# Reading mutations in a minibinder for an arsenical resistance operon repressor

The target is the arsenical resistance operon repressor from Gammaproteobacteria.

Target sequence: MPDPIMEAMMLLTPLQLFKNLSDETRLGIVLLLKEMGELCVCDLCTALDEPQPKISRHLAMLRECGLLLDRKQGKWVHYRLSPHIPSWSAQVIEQAWLSQQDNIQVIARKLTVANGATRSKTICL

Starting binder sequence: SLSGIDAEPFKAVYKFLKKNPDASFEELEAGLSEFFQGEDSMDAEFVMYLYMAYQANRSEITSDEDLEDFMKEYIREMVGDDEEDYDFYVSLLQ

Predicted complex (target, then binder):
Amino acid sequence: MPDPIMEAMMLLTPLQLFKNLSDETRLGIVLLLKEMGELCVCDLCTALDEPQPKISRHLAMLRECGLLLDRKQGKWVHYRLSPHIPSWSAQVIEQAWLSQQDNIQVIARKLTVANGATRSKTICL
Amino acid sequence: SLSGIDAEPFKAVYKFLKKNPDASFEELEAGLSEFFQGEDSMDAEFVMYLYMAYQANRSEITSDEDLEDFMKEYIREMVGDDEEDYDFYVSLLQ
């Protein structure tokens, strides 16, 4: 279990938030998770049209700074926005998401169309 | 700098595949069991996806040099044009 004192020492600061969000891929991941809730690596690769090594590295960065949580379901890992981030940073993400709704919905539809076209229940490789 | 991926699982996978080029995932999981224990799933996911990429390219990896080249291409895709991070991860292939 994480030590509350250690978590307080690693608190998300505005500088850390803005540094993390000042990348198109990381911003795309955060806004897409805001839109869709929970996604695995292959979903993010499909939606953002990026290679898996790049997506995996950016997910690690976002988890390290406290923006994401992960959970294992079978052999696959699912990612979501952490419900534990400070309310001010959740509001920044909310406003960014509102400003990009049309773009994010287009990106999200790429994932829905890809999954529907295969008719497979396999979401990740 | 925002490096992301830990050095230890990266080095461990490289060394394991160098010694065990035909290992199954089950053999990799057993040999690198430290990364599959506990509630931290990030290392396990990284090991799994790196192994999957290795298997997809297995037929082209027939030497230690081929394995090193594969790892360098993986690193390049991972870090893009960040040369400082590229040099860091490449240095782990000792």
């Amino acid at each position: 279990m994480p030590d509350p004192i250690m978590e307080a020492m690693m608190l998300l600061t505005p500088l850390q938030l803005f540094k993390n969000l000042s990348d198109e891929t990381r911003l795309g991941i955060v806004l897409l998770l805001k839109e869709m809730g929970e996604l695995c690596v292959c979903d993010l690769c499909t939606a953002l049209d990026e290679p898996q090594p790049k997506i995996s590295r950016h997910l690690a960065m976002l988890r390290e700074c406290g923006l994401l949580l992960d959970r294992k379901q079978g052999k696959w890992v699912h990612y979501r926005l952490s419900p534990h981030i400070p309310s001010w940073s959740a509001q920044v993400i909310e406003q960014a998401w509102l400003s990009q709704q049309d773009n994010i919905q287009v990106i999200a539809r790429k994932l829905t169309v890809a999954n529907g076209a295969t008719r497979s229940k396999t979401i990740c490789l | 700098s925002l490096s992301g991926i830990d050095a230890e699982p990266f080095k461990a996978v490289y060394k394991f595949l160098k010694k065990n080029p035909d290992a199954s995932f089950e053999e990799l999981e057993a040999g690198l069991s430290e990364f599959f224990q506990g509630e931290d799933s990030m290392d396990a996911e990284f090991v799994m996806y790196l192994y999957m990429a290795y298997q997809a390219n297995r037929s082209e990896i027939t030497s230690d040099e081929d394995l090193e080249d594969f790892m360098k291409e993986y690193i390049r895709e991972m870090v893009g044009d960040d040369e400082e991070d590229y040099d860091f991860y490449v240095s782990l292939l000792q």

All structures and changes in binding described here are computed predictions, not measurements.

## Candidate 1: D40W

The starting binder is the first template, the best design so far against which a candidate is judged. What happens when its loop aspartate D40 becomes tryptophan?

Prediction: The candidate performs about the same in silico, and the template stays. D40 forms a salt bridge with target R63, whereas W40 rests against target K72. An aromatic ring can lie along a lysine's hydrocarbon stem, which may make up for the lost charge pair.

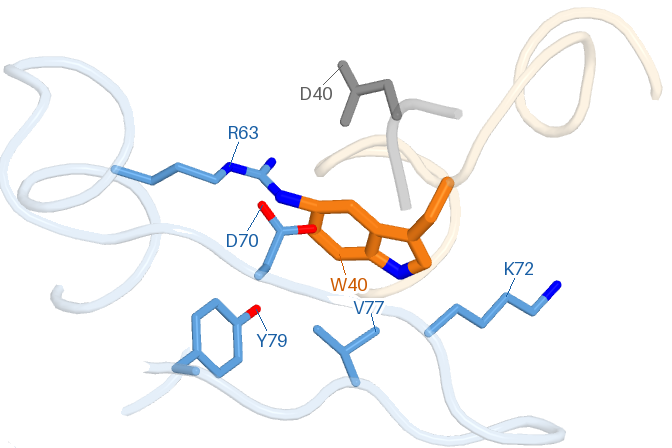
D40W near target R63, D70 and K72, with the old side chain in gray, the new one in orange and target residues in blue. Throughout, dashed lines are the polar contacts of just the one model drawn; some don't hold up in repeat predictions, and the text doesn't count them.

## Candidate 2: Y74A

How does the binder fare with Y74, in helix 5, trimmed to alanine?

Prediction: It underperforms by a wide margin in silico. The tyrosine hydrogen-bonds to target Q52 and lies against target P53. The candidate cannot be placed reliably on the target, so its contacts are unknown, but removing both ring and hydroxyl is a likely cause.

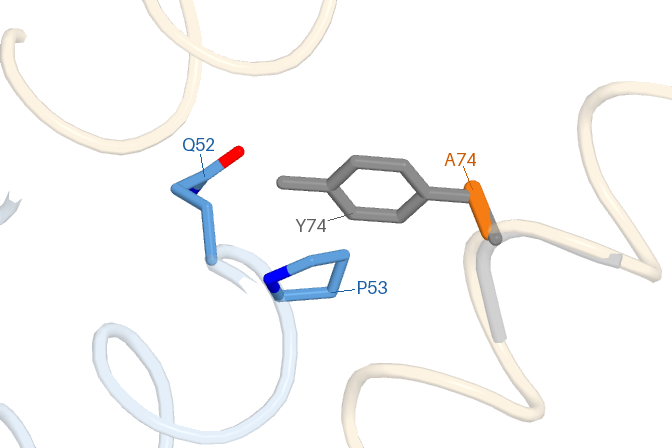
Y74A beside target Q52 and P53, with the candidate laid onto the template's pose.

## Candidate 3: E45M

What if methionine replaces E45 in the binder's helix 4?

Prediction: The mutation is expected to hurt badly. E45 sits against target V77 and Y79 and hydrogen-bonds to the latter. With methionine, no dependable bound arrangement emerges. It has similar reach but is a poor hydrogen-bond acceptor, suggesting that the carboxylate matters.

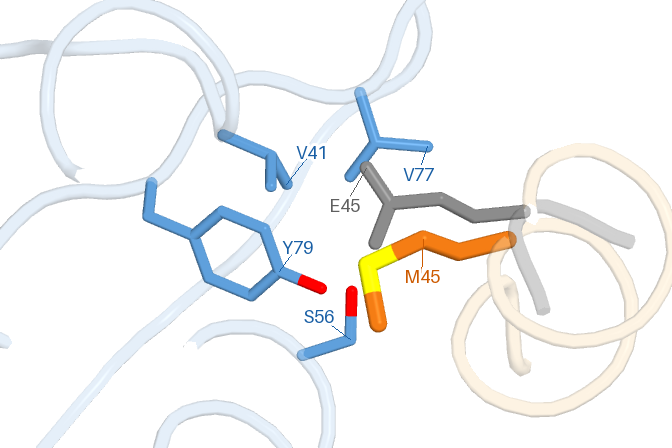
E45M among target V41, S56, V77 and Y79.

## Candidate 4: Y49R

A turn farther along helix 4, what does exchanging Y49 for arginine do?

Prediction: This candidate greatly underperforms the template in silico. Y49 nestles against target V41, Q52 and W76, while the arginine version has no clear binding position. A positive charge may be hard to accommodate beside the nonpolar valine and tryptophan.

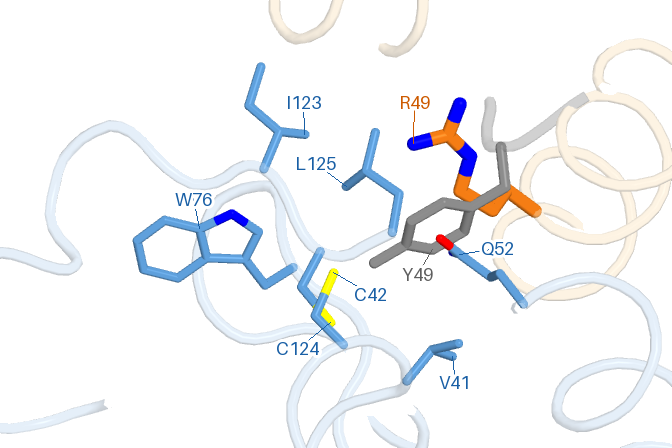
Y49R with nearby target residues, including V41, Q52 and W76.

## Candidate 5: L2P

Does proline in place of L2, in the binder's N-terminal loop, change anything?

Prediction: L2P is expected to help, and it enters the template. L2 only grazes target K19, N20, R26, R57 and M61, and P2 just brushes R57. Such faint contacts do not explain the gain, though proline's restricted backbone might steady the loop.

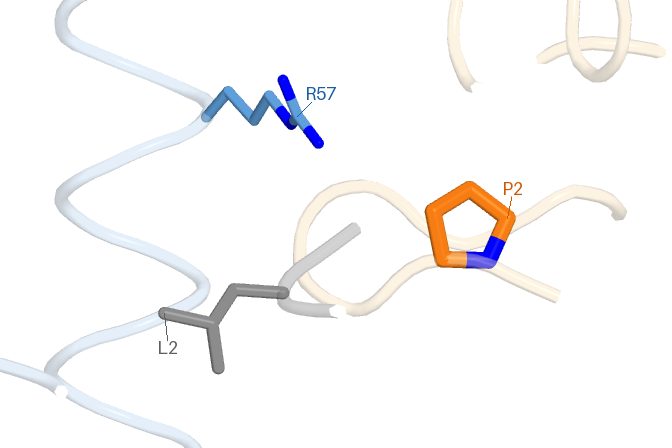
L2P near target R57, with the old binder laid onto the new pose.

## Candidate 6: E45L

With P2 in place, how does leucine do as a substitute for binder E45?

Prediction: The candidate underperforms in silico, so E45 stays. Its placement on the target is uncertain. Leucine could in principle cover target V77 and Y79, but it cannot reproduce glutamate's hydrogen bond to Y79, which probably contributes to the loss.

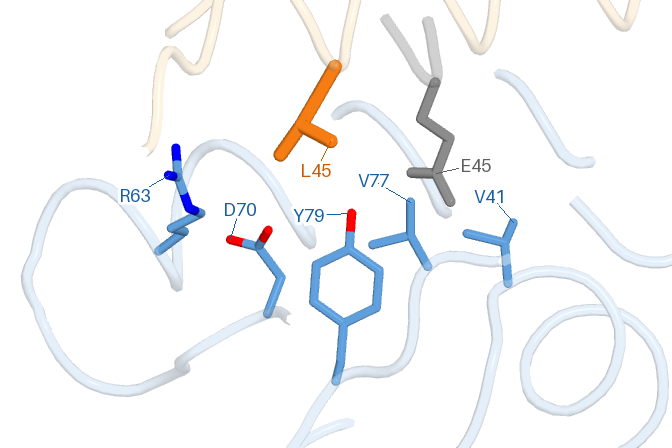
E45L surrounded by target V41, R63, D70, V77 and Y79.

## Candidate 7: Y49L

What about leucine in place of the binder's Y49?

Prediction: This candidate outperforms the template in silico and replaces it. L49 touches target V41, Q52 and W76, just as tyrosine does, and binder E45 gains a hydrogen bond to the backbone of target V77. A compact nonpolar side chain seems sufficient for this patch and may let helix 4 settle more favorably.

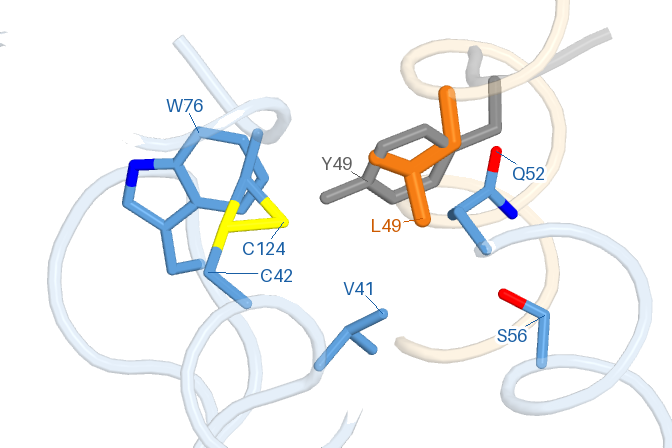
Y49L facing target residues that include V41, Q52, S56 and W76.

## Candidate 8: G4H

What follows when G4, in the binder's N-terminal loop, becomes histidine?

Prediction: G4H is expected to hurt severely. The glycine backbone hydrogen-bonds to target E64, but histidine finds no lasting contact, and binder I5 comes away from target R57. Glycine permits backbone shapes that other residues resist, so the larger residue may force the loop onto another path.

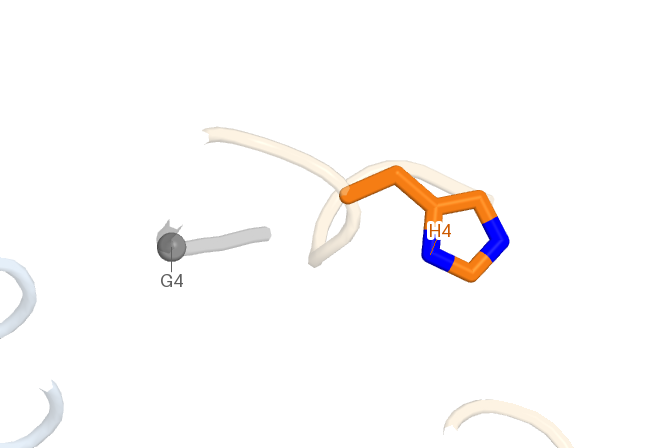
G4H, with the old binder laid onto the new pose and no target residue close enough to draw.

## Candidate 9: Y89F

Does removing the hydroxyl from Y89, in the binder's helix 6, matter?

Prediction: The phenylalanine candidate underperforms in silico. Neither residue holds a steady contact with the target. Elsewhere, target R57 gains a hydrogen bond with the backbone of binder V79 and a salt bridge with binder D82, while binder G4 loses its bond to target E64. These mixed changes offer no clear explanation.

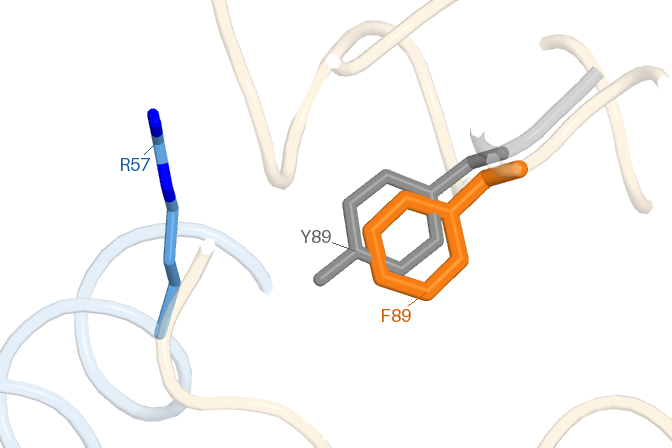
Y89F shown with target R57.

## Candidate 10: Y74D

How does aspartate compare with tyrosine at binder position 74?

Prediction: Y74D is expected to hurt a great deal. No trustworthy pose is found to set against tyrosine's hydrogen bond to target Q52 and contact with target P53. Aspartate can form hydrogen bonds, but it is short and charged. Together with the alanine result, this suggests a need for tyrosine's reach and ring.

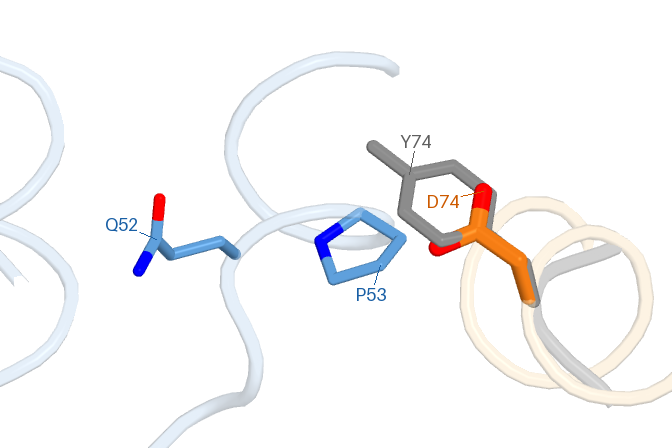
Y74D next to target Q52 and P53.

## Candidate 11: E45R

What does reversing the charge at binder position 45 bring?

Prediction: The arginine candidate underperforms sharply in silico. In the template, E45 hydrogen-bonds to target Y79 and to the backbone of target V77, and lies against both residues. The candidate's binding mode is unresolved, but a longer side chain that donates hydrogen bonds is presumably a poor substitute for an acceptor.

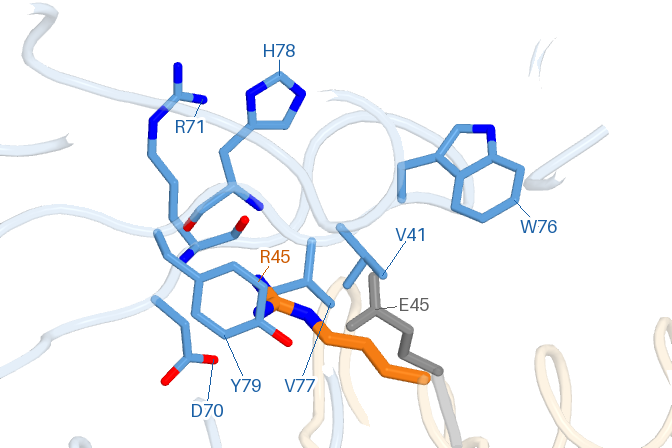
E45R near target D70, W76, V77 and Y79, with the candidate laid onto the template's pose.

## Candidate 12: E77Q

What if E77, in the binder's helix 5, becomes glutamine?

Prediction: The mutation is expected to help and is carried forward. E77 touches target P53 in the template, while Q77 touches both P51 and P53. Glutamine keeps roughly the same shape without the charge, which may make it easier to tuck against these nonpolar proline rings.

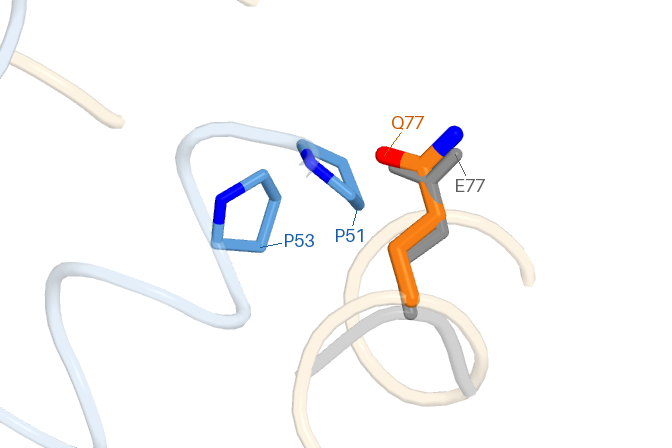
E77Q alongside target P51 and P53.

## Candidate 13: M78W

Next door in helix 5, how does tryptophan fare in place of M78?

Prediction: In silico, the candidate underperforms by a large margin. M78 lies against target P53 and R57. W78 adds target S56, and binder F25 reaches target K75. However, the binder's N-terminal loop loses the backbone hydrogen bonds from S3 to target R57 and from G4 to target E64, along with I5's contact with R57. The bulky ring may shift the binder, costing more than it gains.

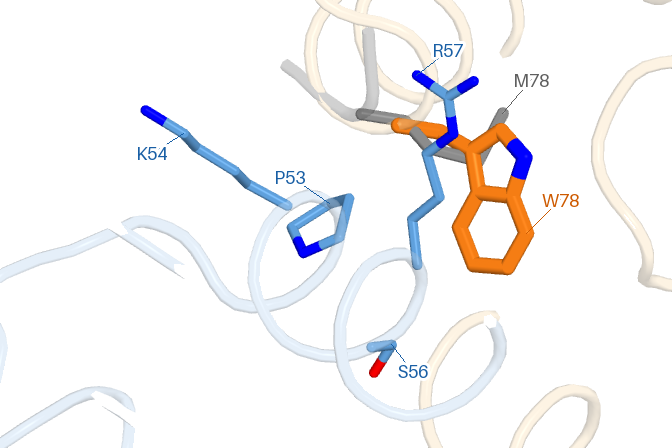
M78W against target P53, K54, S56 and R57.

## Candidate 14: L49R

Now that binder position 49 holds leucine, what does arginine do there?

Prediction: L49R is expected to hurt. Arginine keeps leucine's contacts with target V41, Q52 and W76, but binder M42 loses touch with target L59. As with Y49R, charge on a largely nonpolar patch is a plausible cost. Having the same neighbors does not mean suiting them equally well.

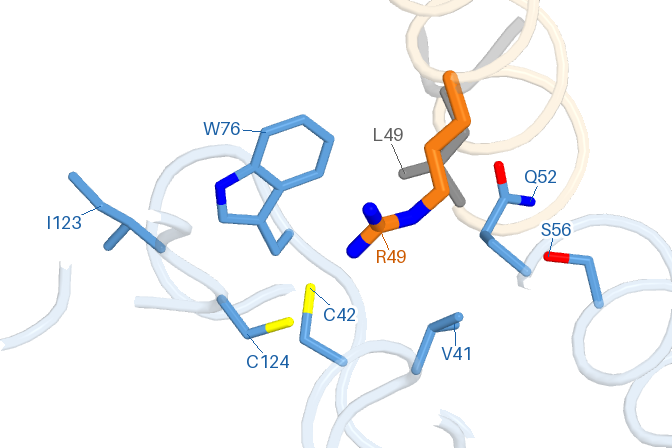
L49R amid target residues including V41, C42, Q52 and W76.

## Candidate 15: E45V

How does the template respond to valine in place of E45?

Prediction: The candidate strongly underperforms in silico. V45 still touches target V77, but the hydrogen bonds to that residue's backbone and to target Y79 disappear. Binder M42 also leaves target L59 and Y79, and binder M48 leaves target W76, although binder L49 gains a backbone hydrogen bond to target Q52. Glutamate's bonds appear to position helix 4 so that its neighbors can pack.

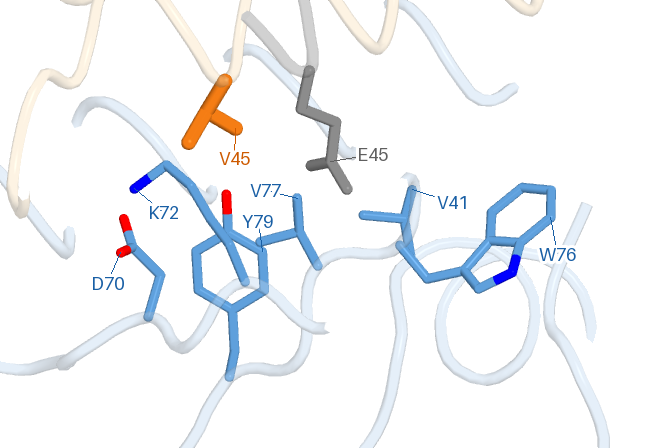
E45V with target V41, W76, V77 and Y79 among the residues drawn.

## Candidate 16: Y89F

On a template that now includes Q77, what is the effect of Y89F?

Prediction: It is again expected to hurt. Binder Y89 only skims target R57, F89 has no persistent target contact, and binder D82 gains a salt bridge to R57. The interface does not account for the loss, so the hydroxyl might matter within the binder itself.

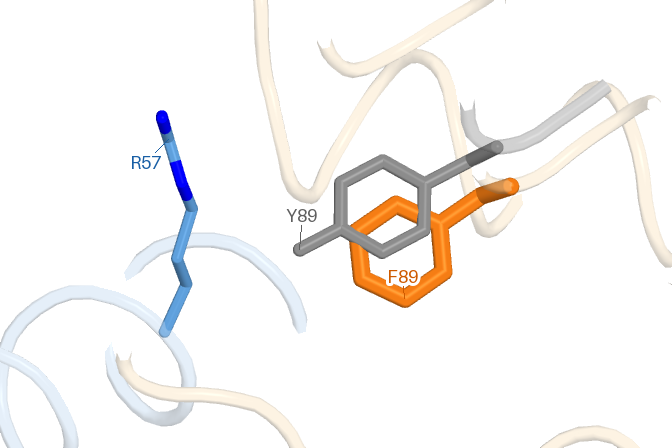
Y89F in relation to target R57.

## Candidate 17: S3E

What comes of putting glutamate at S3, in the binder's N-terminal loop?

Prediction: The candidate roughly ties the template in silico and is not kept. E3 preserves serine's backbone hydrogen bond to target R57, adds a salt bridge to target K19 and leans on target M61. Binder G4 loses its bond to target E64, which may offset the gains. Exposed salt bridges also often contribute little because water competes for the charges.

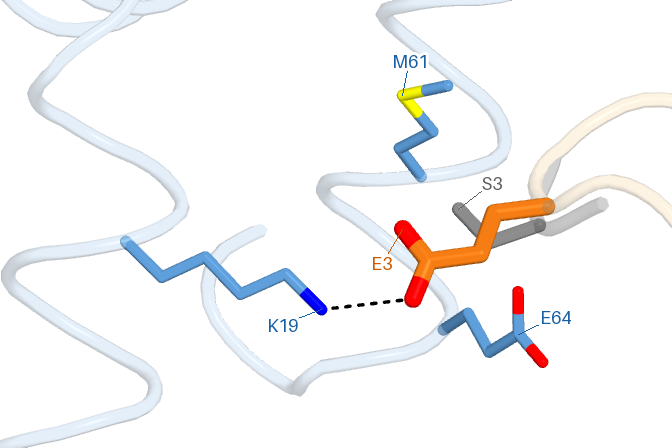
S3E near target K19, M61 and E64.

## Candidate 18: D6L

In the same loop, what happens when D6 becomes leucine?

Prediction: This candidate outperforms in silico and becomes the template. D6 sits close to the like charge of target E64, whereas L6 settles against target R57 and A60. The binder's loop also changes partners: P2 meets target M61, I5 moves from target R57 to A60 and E64, and S3 and G4 give up their backbone hydrogen bonds to the target. Relief of repulsion and new nonpolar packing probably outweigh those losses.

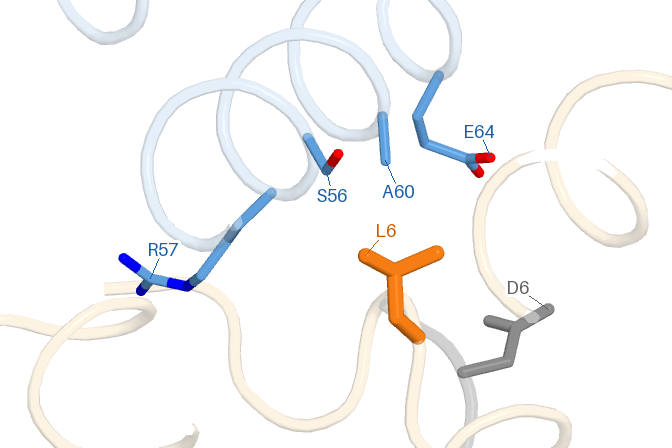
D6L beside target S56, R57, A60 and E64.

## Candidate 19: V79A

What does shortening V79, in the binder's helix 5, to alanine do?

Prediction: V79A is expected to make little difference, so valine stays. V79 presses against target R57, while A79 hydrogen-bonds to it through the backbone. That arginine also gains a backbone bond from binder M78 and packing from binder D85. At target S56, binder L6 makes contact as binder F46 loses it. The exchanges seem to cancel.

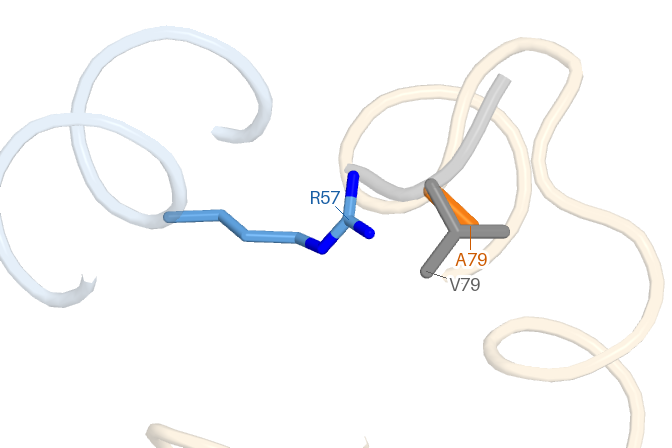
V79A next to target R57.

## The final design: L2P+D6L+Y49L+E77Q

Candidate 18 is the best of the series. It far outperforms the starting binder in silico, and its interface is predicted with confidence.

Final binder sequence: SPSGILAEPFKAVYKFLKKNPDASFEELEAGLSEFFQGEDSMDAEFVMLLYMAYQANRSEITSDEDLEDFMKEYIRQMVGDDEEDYDFYVSLLQ

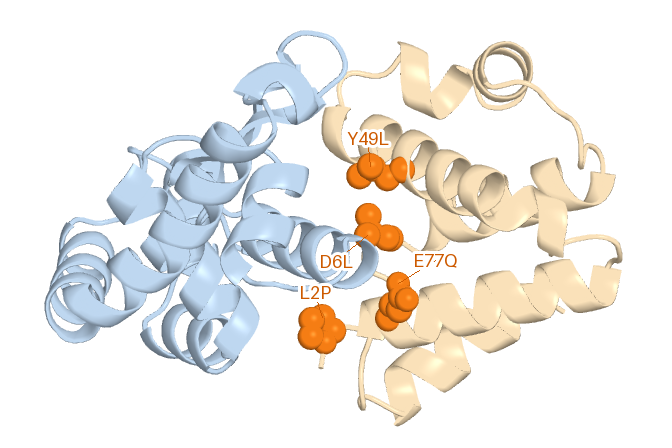
The whole final complex, with the target in pale blue, the binder in pale orange and side chains that differ from the start as orange spheres.

## What this target wants from a binder

On helix 4, the predictions favor glutamate at binder position 45, hydrogen-bonded to target Y79 and the V77 backbone, over methionine, leucine, valine or arginine. Nonpolar side chains surround it. Binder M42 covers target L59, A60, R63 and Y79, while binder M48, L49 and M52 gather on target W76. At position 49, leucine is favored over tyrosine, and both over arginine.

On helix 5, they favor tyrosine at 74 against target Q52 and P53, neutral glutamine at 77 by target P51 and P53, and methionine rather than tryptophan at 78. Binder D82 and D85 pair with target R57, and binder D40 with target R63, although position 40 tolerates tryptophan.

In the binder's N-terminal loop, the predictions favor proline at 2, glycine at 4 and leucine at 6. Across the binder, they argue against an acid at 6 beside target E64, a short side chain at 74, loss of the Y89 hydroxyl, and added bulk that wins local contacts while loosening others.